Nanobody design against DC-UbP/UBTD2

The target is a DC-UbP/UBTD2 N-terminal domain-containing protein from the CS clade.

Target sequence: MGCASSTPVEEGTTGSNPFDALPAKEKPTKQYARPKWKSQEPMTLSQLQKKREEFWDTQPHYGGDRNIWDALKAACEADQETAKLLIESAGIIVAAHDMTVCYDERGAKYELPKYVLSEPVNLAKDQ

Starting nanobody, numbered sequentially along the chain: QVQLVESGGGLVQPGRSLRLSCAASGYLFRLFPSAWYRQAPGKQRELVASIFLLGRTDYADSVKGRFTISRDNGKNTVYLQMNSLKPEDTAVYYCNVGKKRYWGQGTQVTVSS

Modelled complex:
């Protein structure tokens, strides 16, 4: 695996392009609601994070494209603006009002459990 | 944040080849589609080639069969191989990531005898 470190570009990559996008505010954009849910047993943030890591580590084994799984993980972990950019740029189709059912441009289905999409309403404090 | 640096431009004679590179920084590079645009003097910037997450490529009709876009996610780099160059290909070529979201500074390609 090659992890090449790119030299950062300090200038000229911002601000002067005539192709600047319209401000993200004001666009009629699709919004997805993150699901509200309650865990059967209260869990801590640490337990939730471990459960999420197991999901993301194992699901690509069962199907789908790794790049799409990585984009979905990034979208789940990002703020809403970045998540929409990732989803829209990757060609991911959100089939429900939330992100629980997604498809890629080849038609592969990606099902996301509620626990990777939002915190439960009964999140317990870590000990 | 994605930062992009193009290289590989220059002055070449018609019929020759050039390979443009766009080195990206930022962990999100491989999660976005990439593209090359070009802008000739007095003209609007136009899409030349795109490459998407699952490997699909699209080309402007004017460059089909002559140009090839590719990417190497391990090097965070997208390439444009330009063969059989014509004077009409003279332009500043811009790397783009995220469907016009992130742009490089551009690299000049001049095809002239």
């Amino acid at each position: 695996m090659g992890c090449a470190s790119s030299t950062p570009v300090e200038e000229g990559t911002t601000g002067s392009n005539p192709f600047d996008a319209l401000p993200a505010k004001e666009k009629p954009t699709k919004q997805y609601a993150r699901p509200k849910w309650k865990s059967q047993e209260p869990m801590t943030l640490s337990q939730l994070q471990k459960k999420r890591e197991e999901f993301w580590d194992t699901q690509p084994h069962y199907g789908g494209d790794r790049n799409i799984w990585d984009a979905l993980k990034a979208a789940c972990e990002a703020d809403q603006e970045t998540a929409k950019l990732l989803i829209e740029s990757a060609g991911i189709i959100v089939a429900a009002h939330d992100m629980t059912v997604c498809y890629d441009e080849r038609g592969a289905k990606y099902e996301l459990p509620k626990y990777v999409l939002s915190e439960p309403v009964n999140l317990a404090k870590d000990q | 944040q994605v930062q992009l640096v193009e290289s590989g431009g220059g002055l070449v004679q018609p019929g020759r080849s050039l390979r443009l590179s766009c080195a990206a920084s930022g962990y999100l590079f491989r999660l976005f589609p990439s593209a090359w645009y070009r802008q000739a003097p007095g003209k609007q910037r136009e899409l030349v080639a795109s490459i998407f997450l699952l490997g699909r490529t699209d080309y402007a009709d004017s460059v089909k069969g002559r140009f090839t876009i590719s990417r190497d996610n391990g090097k965070n780099t997208v390439y444009l191989q330009m063969n059989s160059l014509k004077p009409e290909d003279t332009a500043v070529y811009y790397c783009n990531v995220g469907k016009k979201r992130y742009w490089g500074q551009g690299t000049q390609v001049t095809v002239s005898s």

All structures and changes in binding here are computed, not measured.

Step 1. What does K100Q in CDR3 do? Result: Predicted binding is about the same, so the starting design remains the template. Lys100 only grazes the target's Phe19, and Gln100, in a shifted pose, grazes its Pro18. Neither seems to contribute much here.

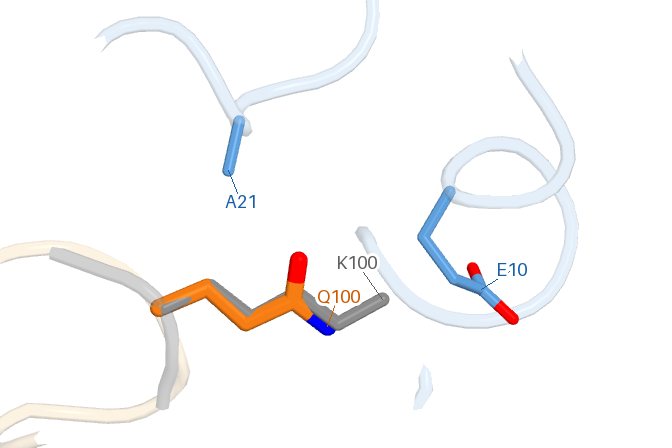
K100Q near the target's Glu10 and Ala21, with the old side chain gray, the new one orange and target residues blue. The close-ups each come from a single predicted structure, whose polar contacts are dashed; the discussion ignores those that don't recur across predictions.

Step 2. How do L54D in CDR2 and G98Q in CDR3 fare? Result: The pair ranks worse and is dropped. Leu54 lies against the target's Asp65, Ile68, Asp104, Glu105 and Arg106, while Gly98 hardly reaches the target. The variant has no reliable pose, perhaps because nearby acidic groups repel Asp54.

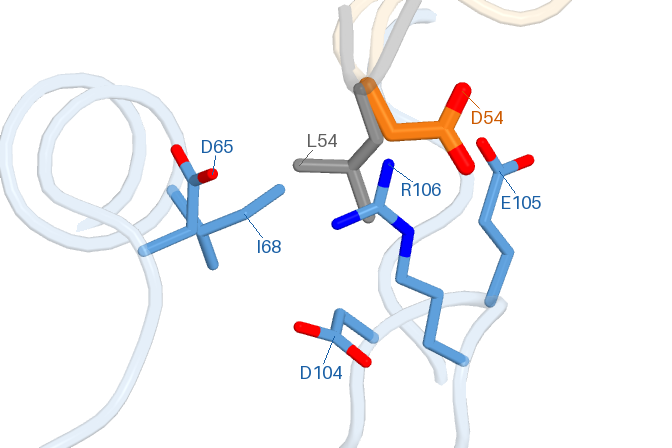
L54D beside the target's Asp65, Ile68, Asp104, Glu105 and Arg106.

Step 3. What about F32Y in CDR1? Result: It comes out behind in the prediction and is not kept. Phe32 rests on a target helix at Leu85, Leu86 and Ser89. Tyrosine leaves the pose uncertain, suggesting that this largely nonpolar patch accommodates the extra hydroxyl poorly.

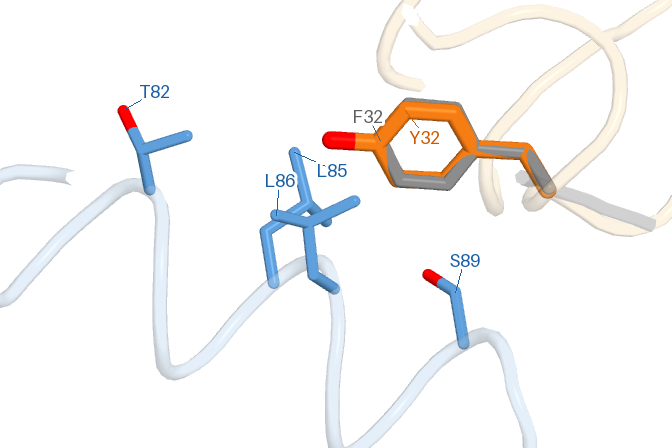
F32Y with the target's Thr82, Leu85, Leu86 and Ser89.

Step 4. What happens with P33A in CDR1? Result: Predicted binding is stronger, and this becomes the template. Both side chains touch the target's Ser89, while the pose shifts and binder Leu54 loses contact with target Glu105. These contacts do not explain the gain, though removing proline may let the backbone settle more favorably.

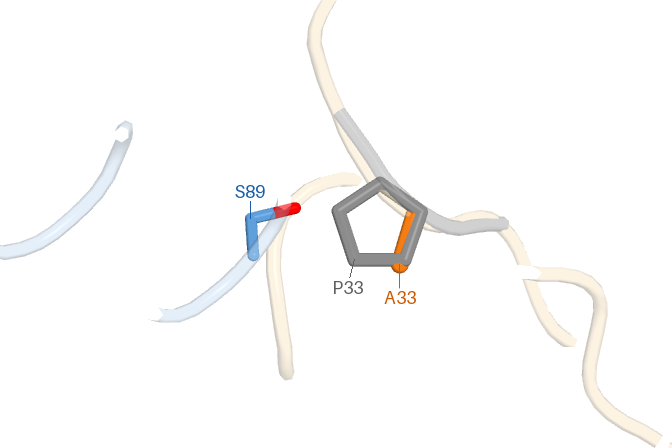
P33A next to the target's Ser89.

Step 5. How does R56H in CDR2 compare? Result: By the model, it is less likely to bind, so Arg56 stays. Arginine forms a salt bridge with the target's Glu105, which a shorter, mostly neutral histidine probably cannot replace. No dependable pose emerges.

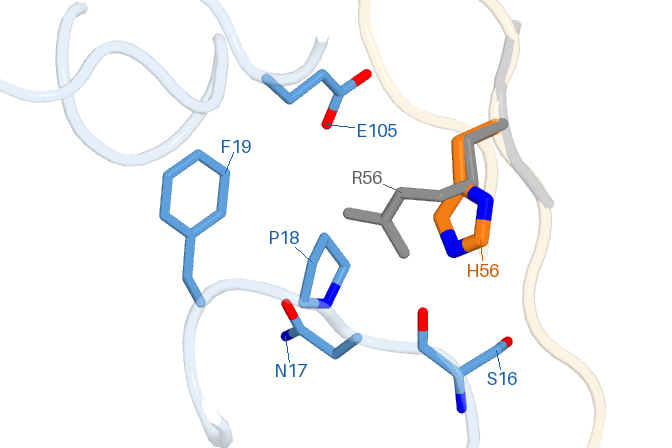
R56H with the target's Glu105 and Ser16 through Phe19.

Step 6. What if R56H is combined with L31V and L54I? Result: The variant ranks far worse and is discarded. In CDR1, Leu31 meets the target's helical Asp70, Ala71 and Leu86. Both new aliphatic residues branch close to the backbone and may fit less well, but without a settled pose their effects cannot be separated from that of His56.

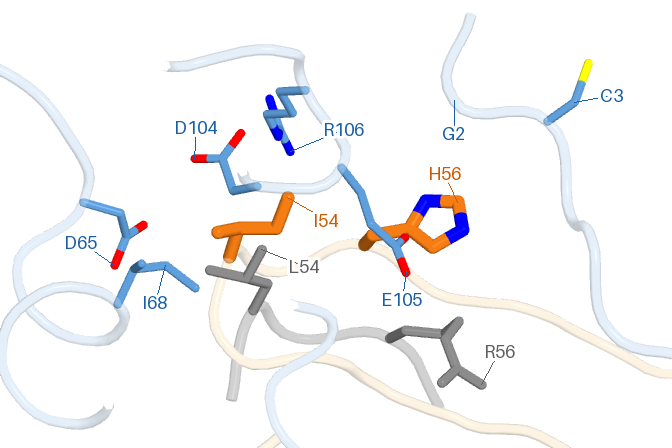
L54I and R56H near the target's Asp65, Ile68, Asp104, Glu105 and Arg106.

Step 7. What do L31T, D58Q and G98Y do together? Result: Predicted binding is much weaker, and none is kept. Threonine offers less nonpolar surface than Leu31, and tyrosine might crowd the target's Leu85 and Ser89, which Gly98 only skims. Asp58 in CDR2 just brushes target Asn17. The model cannot place this variant reliably.

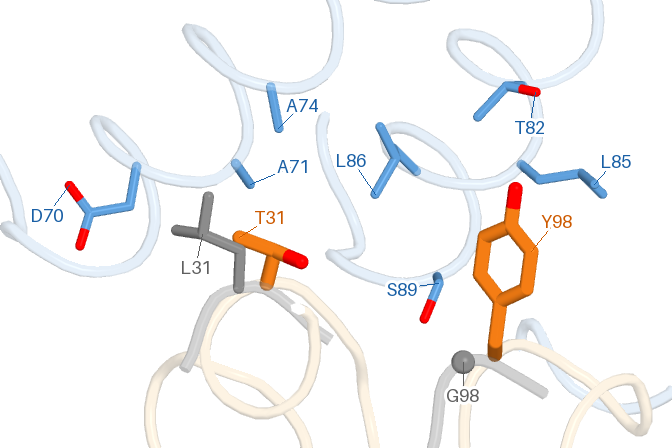
L31T and G98Y with the target's Asp70, Ala71, Leu85, Leu86 and Ser89.

Step 8. How about R30I, F32G and L54I? Result: They fall far behind in the prediction and are dropped. The mutations remove the charge pairing CDR1's Arg30 with the target's Asp70, strip away the Phe32 ring and reshape Leu54. Any of these could account for the uncertain pose.

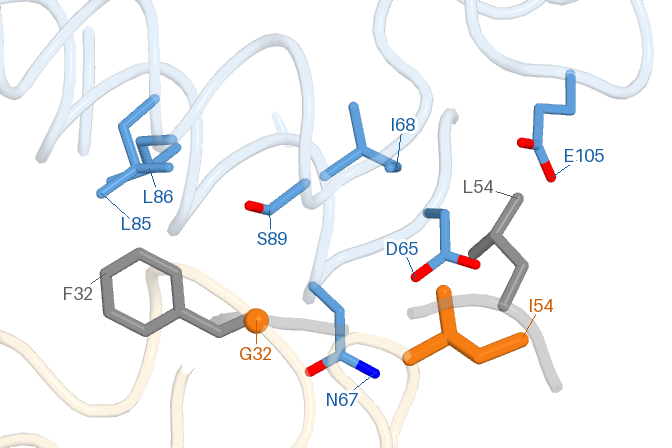
L54I and F32G with the target's Asp65, Ile68, Leu85, Leu86 and Ser89.

Step 9. What follows from R30Q, F32S and F52N? Result: Binding is much less likely by the model, so the template stands. Glutamine cannot form Arg30's salt bridge, and serine probably leaves the target's Leu85 and Leu86 poorly covered. Phe52 in CDR2 has only glancing contacts to lose. No clear pose is found.

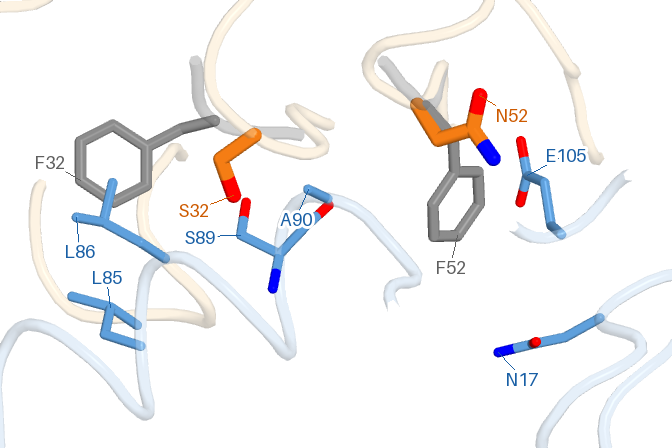
F52N and F32S near the target's Asn17, Leu85, Leu86, Ser89 and Glu105.

Step 10. What is the effect of L31F with K99Y in CDR3? Result: The ranking is essentially level, and the template stays. Phe31 keeps leucine's contacts and adds the target's Ala74. Lys99 leans on target Glu88, whereas Tyr99 also reaches Pro18, Phe19 and Ser89. Binder Ala33 and Ser50 gain hydrogen bonds too, yet the extra contacts bring no net predicted benefit.

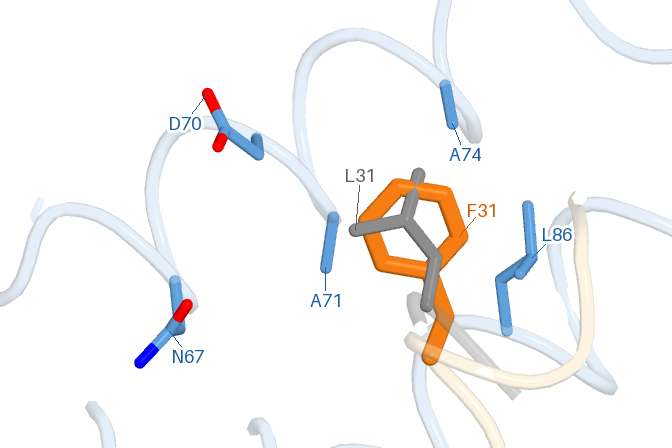
L31F among the target's Asn67, Asp70, Ala71, Ala74 and Leu86.

Step 11. How do L54R, D58N and R101I perform? Result: They rank far worse and are set aside, with no trustworthy pose. Arginine brings length and charge to Leu54's site, possibly a poor match for the target's Ile68 and Arg106. CDR3's Arg101, which lies on target Leu85, also changes, as does the peripheral Asp58, so the cause is unclear.

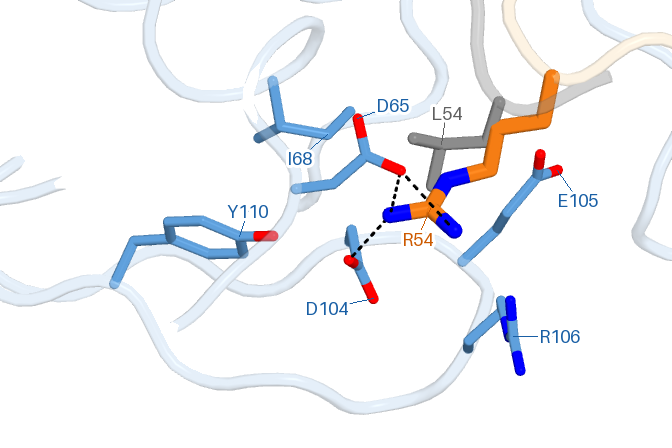
L54R beside the target's Asp65, Ile68, Asp104, Glu105 and Arg106.

Step 12. What about F32L with K100Q? Result: This pair comes out ahead in the prediction and becomes the template. Like phenylalanine, Leu32 covers the target's Leu85, Leu86 and Ser89. The pose shifts, binder Leu53 leaves target Ile68, and the previously free position 100 grazes target Pro23. K100Q alone changed little on an earlier template, which hints that leucine fits this helix better.

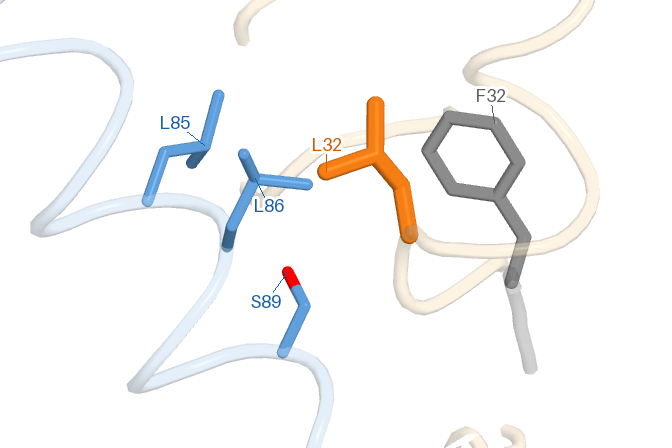
F32L against the target's Leu85, Leu86 and Ser89.

Step 13. What happens with L31E and L53E? Result: Predicted binding is far weaker, and both leucines stay. Leu53 in CDR2 touches the target's Asn67 and Ala90 and forms a backbone hydrogen bond with its Ser89. The pose becomes unreliable, plausibly because charges enter partly nonpolar sites, with Glu31 also facing target Asp70.

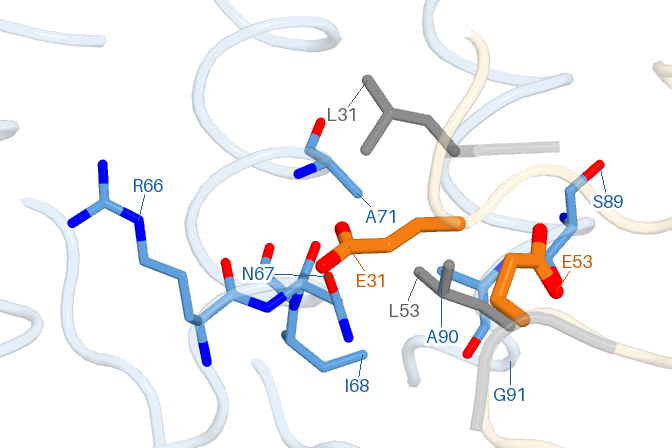
L53E and L31E near the target's Asn67, Ile68, Ala71, Ser89 and Ala90.

Step 14. How do F52R, D58N and K99L compare? Result: The model finds binding more likely, and all three enter the template. Where Phe52 made faint contacts, Arg52 lies along the target's Phe19, Ser89, Ala90 and Gly91 and forms a salt bridge with its Glu105. Leu99 trades lysine's salt bridge to target Glu88 for packing against Pro18, Phe19, Glu88 and Ser89. Asn58 merely brushes target Pro18, and binder Leu53 regains target Ile68 as the pose shifts. Arg52 and Leu99 look like the main contributors, though this step isolates neither.

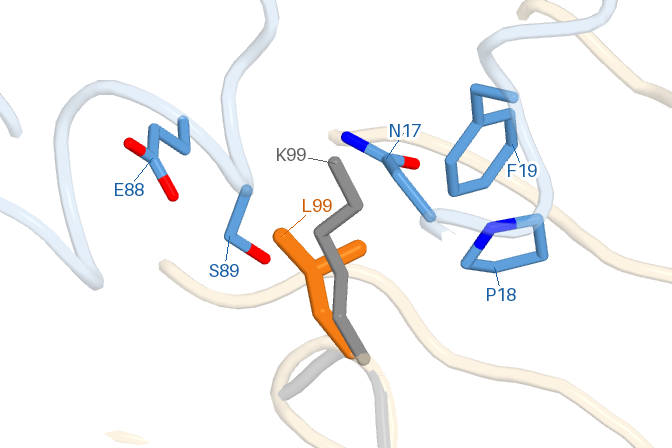
K99L with the target's Asn17, Pro18, Phe19, Glu88 and Ser89.

Step 15. What does L99Q do? Result: It ranks worse, so Leu99 remains. Glutamine still touches the target's Phe19 and Glu88 but loses Pro18 and Ser89. This suggests that a nonpolar side chain better spans the target's loop and helix here.

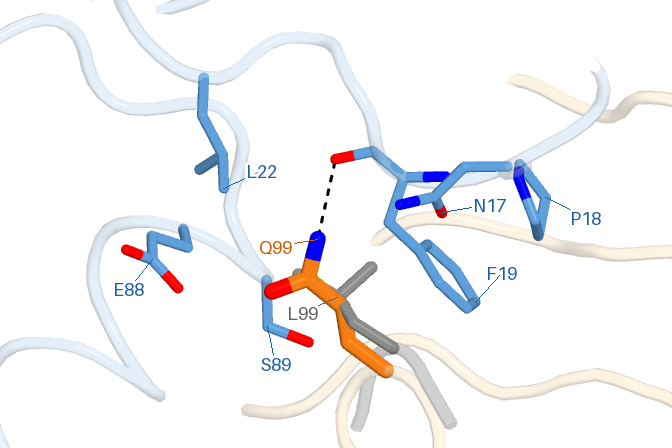
L99Q near the target's Pro18, Phe19, Glu88 and Ser89.

Step 16. How about A33N, L54K and Q100H? Result: The variant comes out behind in the prediction and is dropped. Asn33 adds a hydrogen bond to the target's Ser89 but loses Ala33's contact with its Phe19. Lys54 abandons leucine's site, including a backbone hydrogen bond to target Arg106, and His100 loses glutamine's bond to the backbone of target Ser16. The shifted pose gives binder Arg101 a salt bridge to target Asp79 but breaks that of Arg52. The losses apparently outweigh the gains.

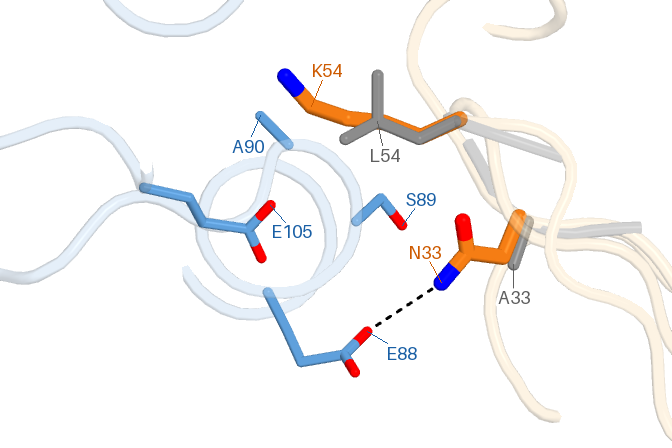
L54K and A33N with the target's Glu88, Ser89, Ala90 and Glu105.

Step 17. What do S50Y, L54D and L99A do? Result: Predicted binding is much weaker, and the template is unchanged. Ser50 in CDR2 sits against the target's Phe19, where tyrosine may be too bulky. Asp54 again brings charge to an acidic site, and Ala99 has little of leucine's reach. No convincing pose remains to tell these effects apart.

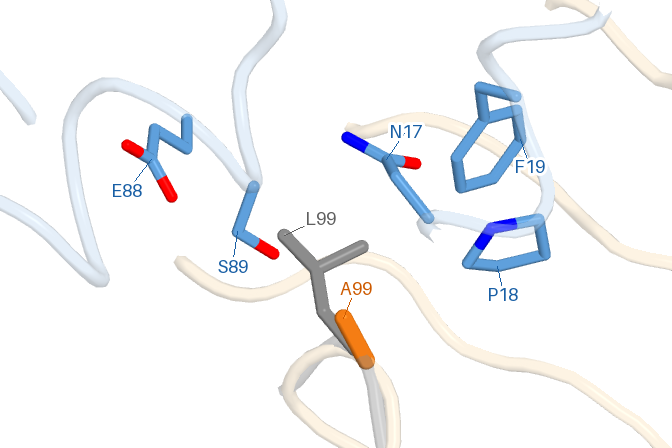
L99A with the target's Pro18, Phe19, Glu88 and Ser89.

Step 18. How does S50H fare with Y102F in CDR3? Result: The pair is less likely to bind, by the model, and is not kept. In a shifted pose, Phe102 presses on the target's Leu85, which tyrosine only skimmed. His50, however, loses serine's contact with target Phe19 and just grazes Pro18, perhaps the costlier change.

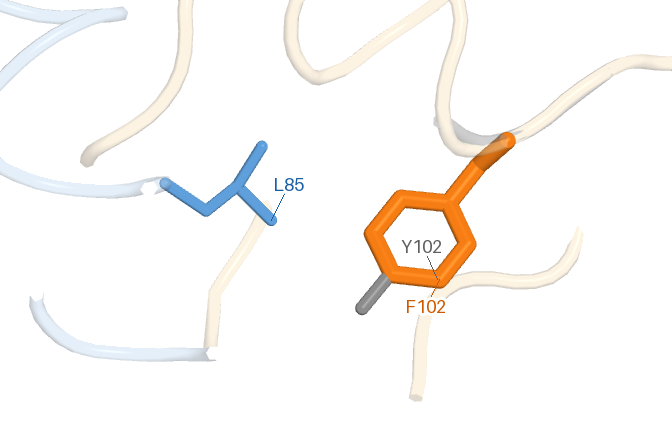
Y102F beside the target's Leu85.

Step 19. What is the effect of R30N, R52H and Y102I? Result: They rank far worse and are discarded. Tyr102 has little contact to lose, but the two arginines supply salt bridges to the target's Asp70 and Glu105. Losing both charges may explain why the pose is unresolved.

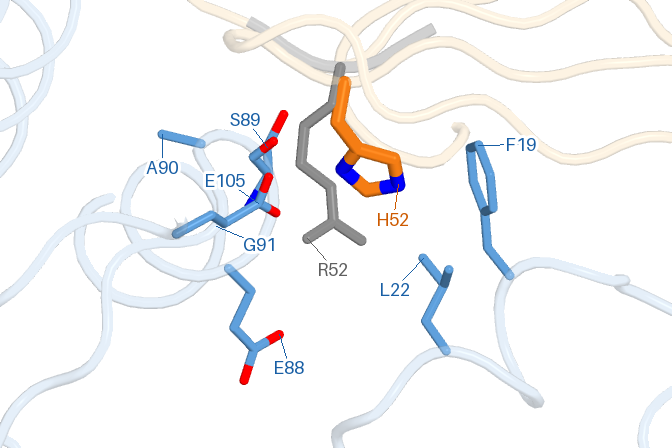
R52H with the target's Phe19, Ser89, Ala90, Gly91 and Glu105.

The best design is the template from step 14, carrying F32L, P33A, F52R, D58N, K99L and K100Q. It ranks far better than the start, and its predicted interface is moderately confident.

Final sequence: QVQLVESGGGLVQPGRSLRLSCAASGYLFRLLASAWYRQAPGKQRELVASIRLLGRTNYADSVKGRFTISRDNGKNTVYLQMNSLKPEDTAVYYCNVGLQRYWGQGTQVTVSS

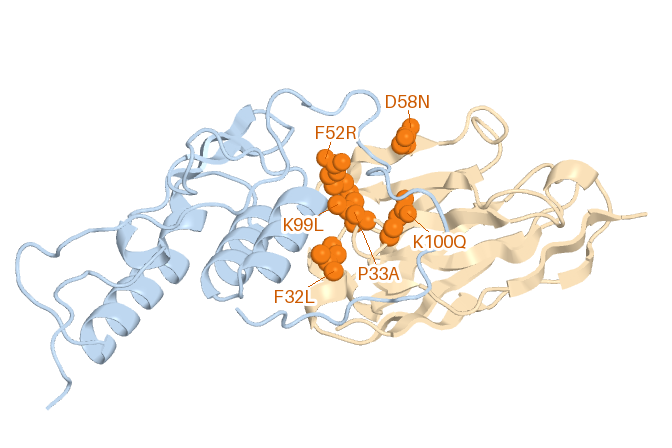
The final complex, with the target pale blue, the binder pale orange and side chains that differ from the start as orange spheres.

Against this target, the predictions favor nonpolar binder residues at the main packing sites: Leu31 and Leu32 on the target helices around Ala71, Leu85 and Leu86, Leu53 and Leu54 around target Ile68, and Leu99 across target Pro18, Phe19, Glu88 and Ser89. They favor small side chains at binder positions 33 and 50, beside target Phe19, and arginines at 30, 52 and 56, facing target Asp70 and Glu105. Binder positions 58 and 100 seem to matter less.

The predictions disfavor tyrosine at binder position 32, histidine at 56 and glutamine at 99, each tested alone. With less certainty, since these mutations came in groups, they also argue against charges in place of the leucines, very small residues at 32, bulk at 50 and loss of the salt bridge from Arg30 or Arg52.